A helical minibinder against the protease Prp

We start with a 73-residue minibinder that lays its first helix across a largely helical face of its target, the ribosomal processing cysteine protease Prp from Bacillota.

Here is the target sequence: MIKVTIYHNEKNECVGFRASGHAGQDECGQDIVCAAASILMINTVNAIEQFTGDEFSLVSDEDDGSMECRLAGHPSKEAELLLKTMVQGLTAMEDDEDYTQYIDIIFEEV

And here is the starting binder: SAFGLLAMALGQAAAVQAPNATDEEVEEEVDEAFEEFKEIVGDEAEEVDEEEIKEEIKELMKENLEMMREAMS

Predicted starting complex, target first:
């Protein structure tokens, strides 16, 4: 199971996320969902770095397979769009009846 | 299906990686994304319709490119 926490501020702007989960030991269906979620999250972080001027922190822990991305300040329009697009894709996975048990998304105000 | 979710993720990632892609570059990104799809799915990829999956990736990539371009204008 992948657990994703989406961070938002008081204006309901997306300012980061935290994810944890294990791959390679589960059934094929779960492995594919894990791969899809990882693609979305990693690609979004890369895009923020490549296409925006936003400063952010990225912390990962190989021992528990976790990753956390936080924007350093108020999000640029571009960075927030990238994060919201990521959330849209992850939410579509959670809403799928067949795969809702492989991903859990929660929202946390920071 | 899980294959549909993976195609969506790959199409979205392709759009983000190539936000100014021409139609020709879209076709190249879709081909590369399908190679990644096959690596993730493994042997079960032989049972999917390659053209159908590529069209799905391409459609999702184009949808994301449109959204991103409108938001950045």
């Amino acid at each position: 199971m992948i657990k994703v926490t989406i961070y938002h501020n008081e204006k309901n702007e997306c300012v980061g996320f935290r994810a944890s989960g294990h791959a390679g030991q589960d059934e094929c269906g779960q492995d594919i969902v894990c791969a899809a979620a990882s693609i979305l999250m990693i690609n979004t972080v890369n895009a923020i770095e490549q296409f925006t001027g936003d400063e952010f922190s990225l912390v990962s822990d190989e021992d528990d397979g976790s990753m956390e991305c936080r924007l350093a300040g108020h999000p640029s329009k571009e960075a927030e769009l990238l994060l919201k697009t990521m959330v849209q894709g992850l939410t579509a996975m959670e809403d799928d009846e067949d795969y809702t048990q492989y991903i859990d998304i929660i929202f946390e105000e920071v | 299906s899980a294959f549909g979710l993976l195609a969506m993720a790959l199409g979205q990632a392709a759009a983000v990686q190539a936000p100014n892609a021409t139609d020709e570059e879209v076709e190249e990104e879709v081909d590369e994304a399908f190679e990644e799809f096959k690596e993730i799915v493994g042997d079960e990829a032989e049972e999917v319709d390659e053209e159908e999956i590529k069209e799905e990736i391409k459609e999702l990539m184009k949808e994301n490119l449109e959204m991103m371009r409108e938001a950045m204008s």

Binder residues Leu5, Leu6, Met8, Ala9 and Leu10 cover a hydrophobic patch that includes the target's Ile32, Ala36, Ile39, Leu40 and Met93. Further along, the binder's Ala13, Val16 and Gln17 gather around target Asn43, while its fourth helix reaches target Glu78 and Leu81. Every structure and every effect on binding here comes from computation, not experiment. Each mutant is built on, and compared with, the best design so far, which we call the template.

We look first at Ala2→Leu + Val41→His, and predicted binding worsens sharply. In the template, Ala2 rests against target Ile32 and Tyr99, and Val41 only grazes that same isoleucine. The mutant has no reliable pose, so we cannot tell which mutation does the damage.

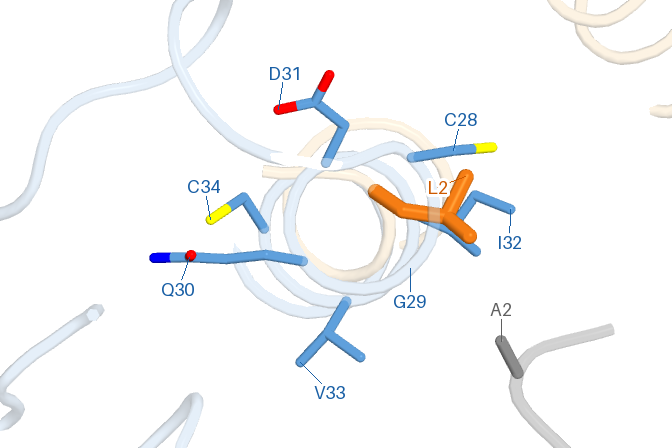
Ala2→Leu is overlaid on the template's pose, with the old side chain gray, the new one orange and target residues Cys28 through Cys34 blue. These views use one predicted model apiece and draw its polar contacts as dashes; the description keeps to bonds found in a majority of the models.

The binder bearing Met8→Leu + Ala71→Tyr is predicted to stick far less well than the template. Binder Met8 lies over target Gly89, Ala92 and Met93, and binder Ala71 meets target Lys77 and Leu81. Branching at one site or bulk at the other may interfere, but the mutant's placement is uncertain.

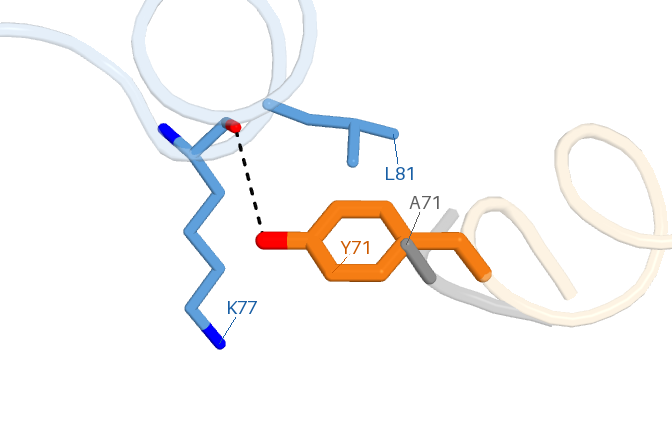
Ala71→Tyr is shown with target Lys77 and Leu81.

For Ala2→Val + Leu10→Ala, the prediction is much weaker binding. Shortening binder Leu10 plausibly gives up its contact with target Ile39, though the valine could also matter, and there is no trustworthy structure to check.

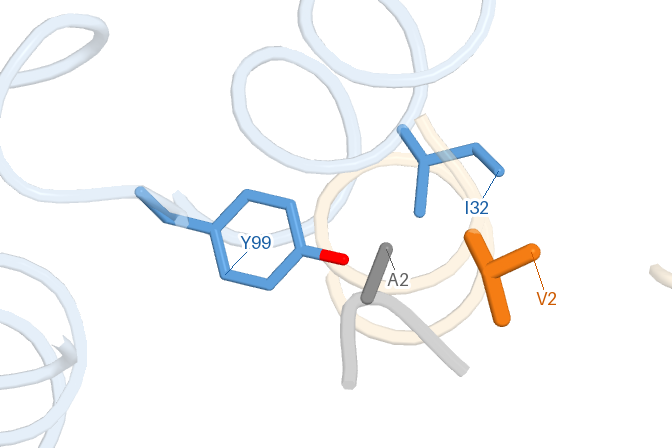
Ala2→Val is laid onto the template's pose beside target Ile32 and Tyr99.

With Gln17→Met + Met72→Leu, modelled binding improves. Binder Gln17 hydrogen-bonds to target Asn43; methionine gives up that bond and lies along Asn43, Asn46 and Ala47. At binder position 72, leucine keeps the contact with target Glu78 and adds Lys77 and Leu81. Broader packing at either site could explain the gain, and both mutations enter the template.

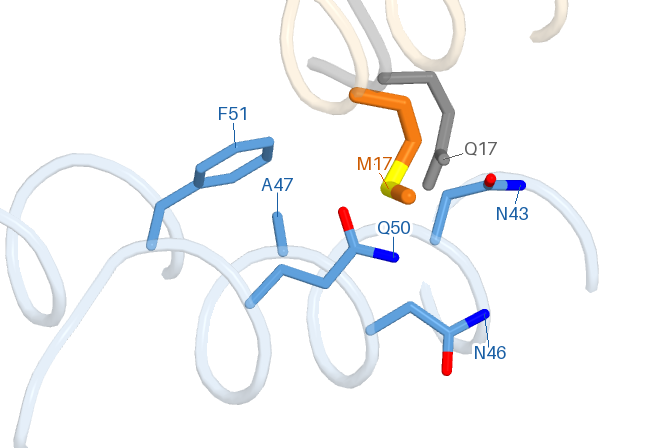
Gln17→Met appears among target Asn43, Asn46, Ala47, Gln50 and Phe51.

Set against this new template, Phe37→Asn + Glu44→Leu is expected to underperform badly. Neither original residue touches the target steadily, and the mutant cannot be placed with confidence. Losing the phenylalanine might loosen the binder's own fold, but the contacts offer no explanation.

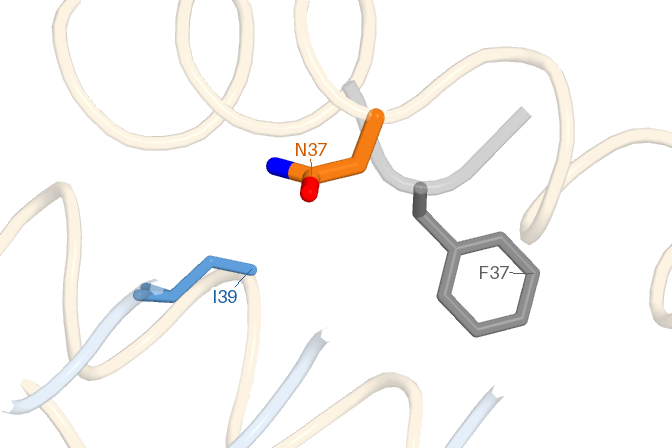
Phe37→Asn is superimposed on the template's pose, with target Ile39.

Next comes Leu5→Pro + Met8→Ala, and computed binding falls steeply. Binder Leu5 and Met8 both lean on target Met93. Proline lacks the backbone hydrogen that helices use for bonding, and alanine has little reach, so either could undo that packing, although no dependable pose emerges.

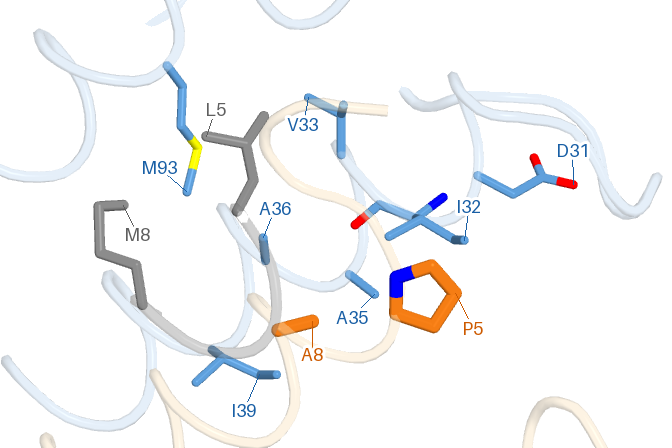
Leu5→Pro + Met8→Ala is overlaid on the template's pose, with target residues including Ile32, Ala36 and Met93.

The binder carrying Glu44→Leu + Glu47→Asp is predicted to hold on far more weakly than the template. Both positions lie in its third helix, without lasting target contacts. The mutant's position is unresolved, and the interface does not tell us why.

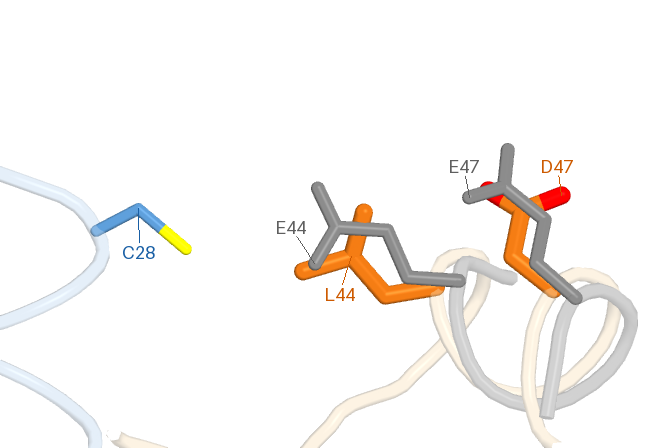
Glu44→Leu + Glu47→Asp is shown with target Cys28.

For Leu60→Tyr, the computed verdict is a large improvement. Neither side chain at this position in the binder's fourth helix keeps in contact with the target, and binder Met8 even loses touch with target Ala92. The contacts do not account for the gain; perhaps tyrosine steadies the binder's fold. Tyr60 joins the template.

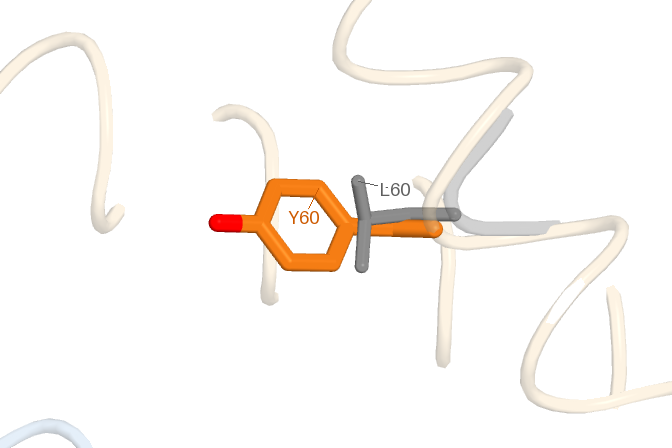
Leu60→Tyr is shown with no target residue near enough to draw.

With Ala9→Ile + Met67→Thr, predicted binding weakens greatly. Binder Ala9 nestles among target Ala36, Ile39 and Leu40, and binder Met67 touches target Thr85. Isoleucine may be too big for the first site, or threonine too short for the second; without a credible pose, both remain guesses.

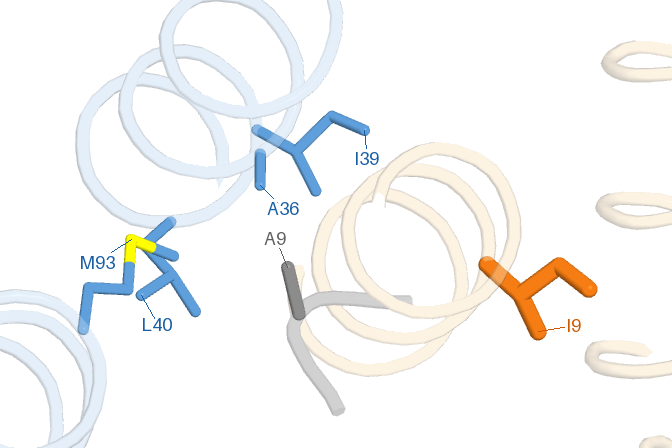
Ala9→Ile is laid onto the template's pose among target Ala36, Ile39, Leu40 and Met93.

Glu47→Asp alone roughly matches the template in predicted binding, and is not kept. Neither acid at this position engages the target steadily. This points to Glu44→Leu as the likelier culprit when the two were paired, although the template has since changed.

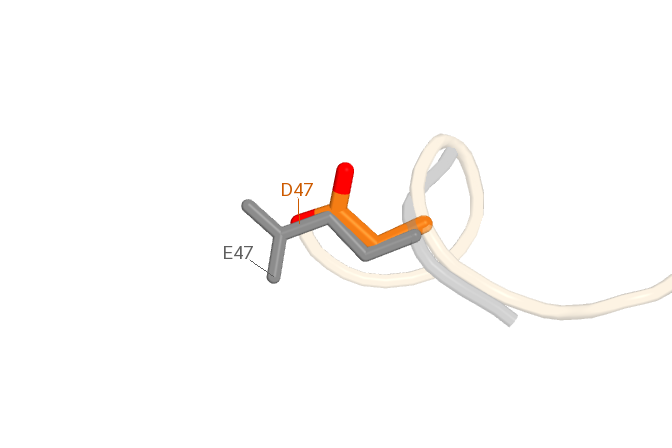
Glu47→Asp is shown with no target residue within drawing distance.

We turn to Ala2→Val + Val16→Arg, where modelled binding is far worse and no clear pose remains. Binder Val16 sits among target Asn43, Ala47 and Leu82. A long, charged arginine probably suits that mostly nonpolar spot poorly, but we cannot separate its effect from the other mutation's.

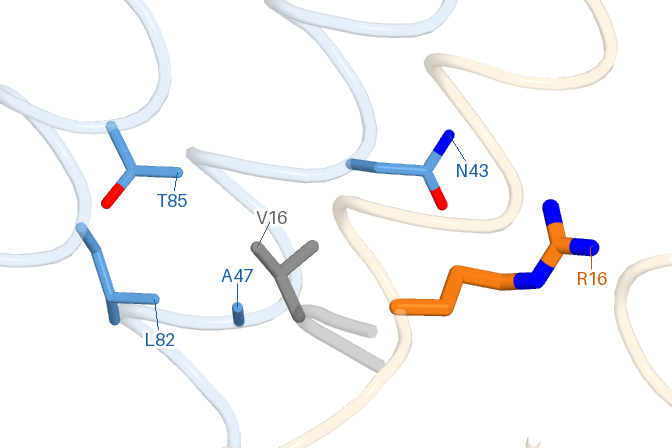
Val16→Arg is superimposed on the template's pose near target Asn43, Ala47, Leu82 and Thr85.

The binder bearing Met17→Gln is expected to stick less well than the template. Glutamine hydrogen-bonds to target Asn43 and Gln50, but methionine's packing along Asn43, Asn46 and Ala47 disappears. Binder Val16 also loses target Ala47, and binder Leu72 loses target Glu78. This lone reversal shows that Met17 contributes in its own right, and suggests that packing is worth more here than hydrogen bonds, for which water can compete.

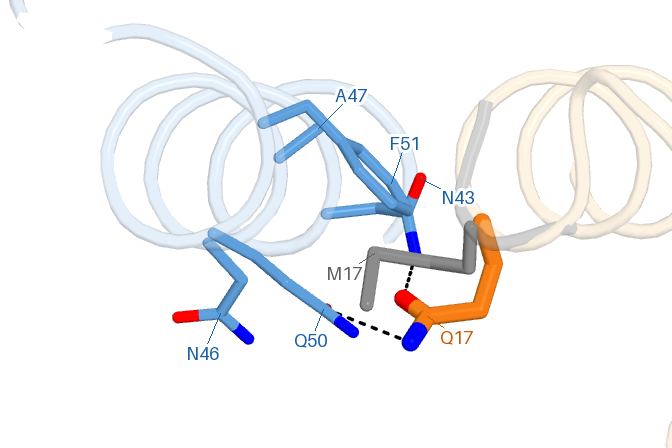
Met17→Gln appears with target Asn43, Asn46, Ala47, Gln50 and Phe51.

For Ala13→His, the prediction is a large loss of binding. Binder Ala13 sits directly against target Asn43. The mutant has no convincing placement, but a natural inference is that a ring cannot fit where the methyl group does.

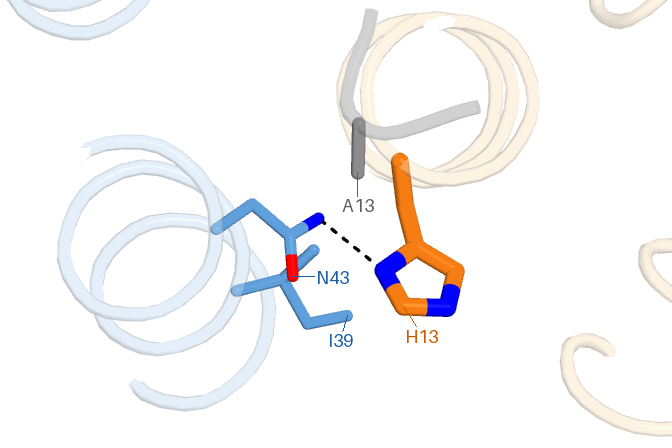
Ala13→His is shown beside target Ile39 and Asn43.

With Ala2→Tyr + Leu5→Val, computed binding improves. Binder Tyr2 keeps the backbone hydrogen bond to target Tyr99, while its packing shifts from Ile32 and Tyr99 to Cys28. Binder Val5 retains target Met93 and Tyr99 and adds Asp96. Neither mutation can take sole credit, and both enter the template. Evidently position 2 can hold a large residue, so size alone seems a poor explanation for the earlier losses involving it.

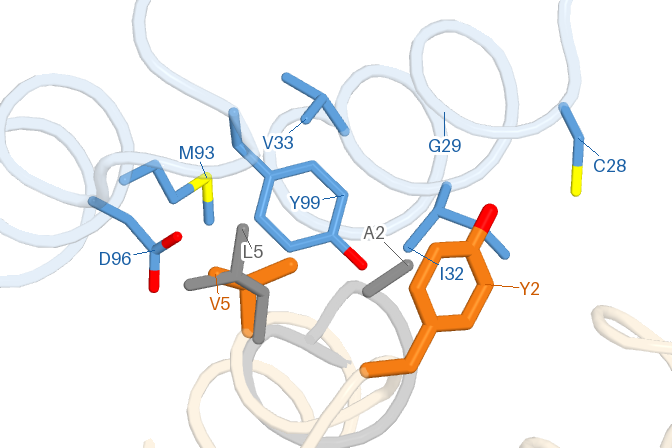
Ala2→Tyr + Leu5→Val is shown with target residues including Cys28, Ile32, Met93, Asp96 and Tyr99.

Against that template, Val5→Leu + Met17→Gln is predicted to fall far short, with no reliable pose. The mutations put contacts with target Asp96, Asn46 and Ala47 at risk. Leucine served at binder position 5 in earlier templates, so any trouble it causes now may depend on having Tyr2 nearby.

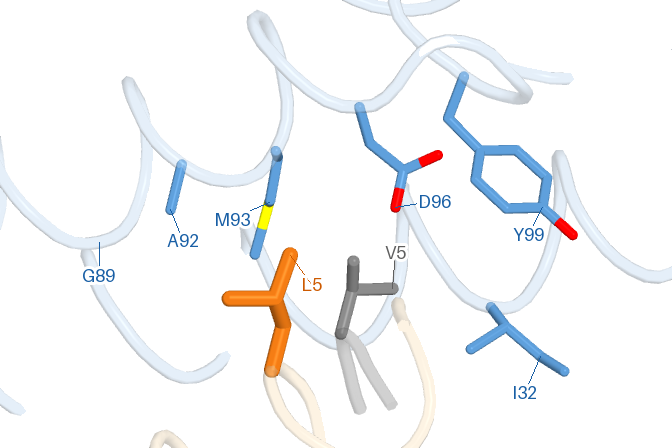
Val5→Leu appears with target Ile32, Gly89, Ala92, Met93, Asp96 and Tyr99.

Now take Val5→Leu + Phe37→Asn: predicted binding worsens greatly, and the bound arrangement is uncertain. Binder Val5 touches target Met93, Asp96 and Tyr99, whereas binder Phe37 has no persistent target partner. Each mutation has appeared in another losing pair, so either could be responsible.

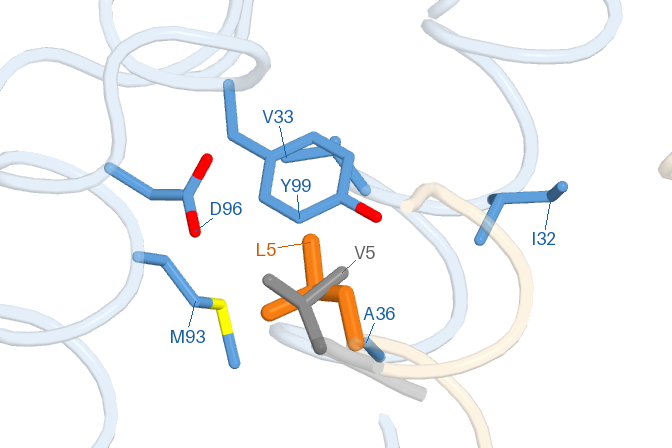
Val5→Leu is shown with target Ile32, Val33, Ala36, Met93, Asp96 and Tyr99.

The best design overall therefore carries Ala2→Tyr + Leu5→Val + Gln17→Met + Leu60→Tyr + Met72→Leu. Its interface is modelled with confidence, and its predicted binding is far better than the starting design's.

Here is its sequence: SYFGVLAMALGQAAAVMAPNATDEEVEEEVDEAFEEFKEIVGDEAEEVDEEEIKEEIKEYMKENLEMMREALS

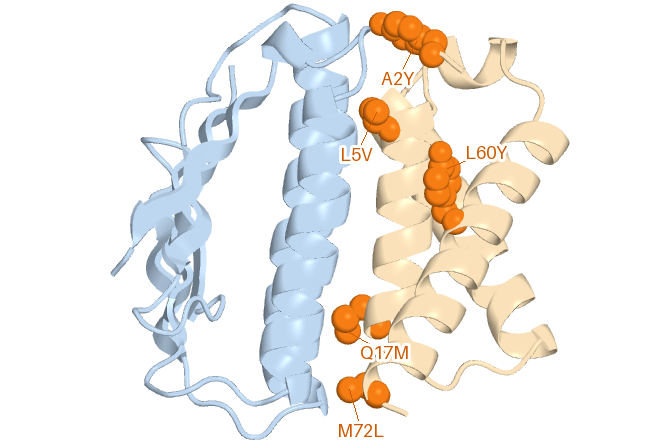
The whole final complex shows the target in pale blue and the binder in pale orange, with side chains that differ from the start as orange spheres.

So what does this target want from a binder? The predictions favor a mostly nonpolar first helix, with Val5 and Met8 on target Met93, and Leu6 and Leu10 along target Ile32, Ala36 and Ile39. They favor keeping binder positions 9 and 13 small and position 16 compact and nonpolar, with methionine preferred to glutamine at 17. The best design also retains hydrogen bonds from its Gln12 to the backbone of target Thr85, and from its Tyr2 backbone to target Tyr99.

Around that helix, the predictions favor binder Tyr2 paired with Val5, and nonpolar side chains at binder positions 67, 68, 71 and 72 facing target Glu78, Leu81 and Thr85. Tyrosine is strongly preferred to leucine at binder position 60, despite making no steady target contact. The clearest thing to avoid is histidine at binder position 13. More tentatively, because the evidence comes from paired mutations, avoid proline at 5, shorter side chains at 8 and 10, bulk at 9, charge at 16, asparagine at 37 and leucine at 44.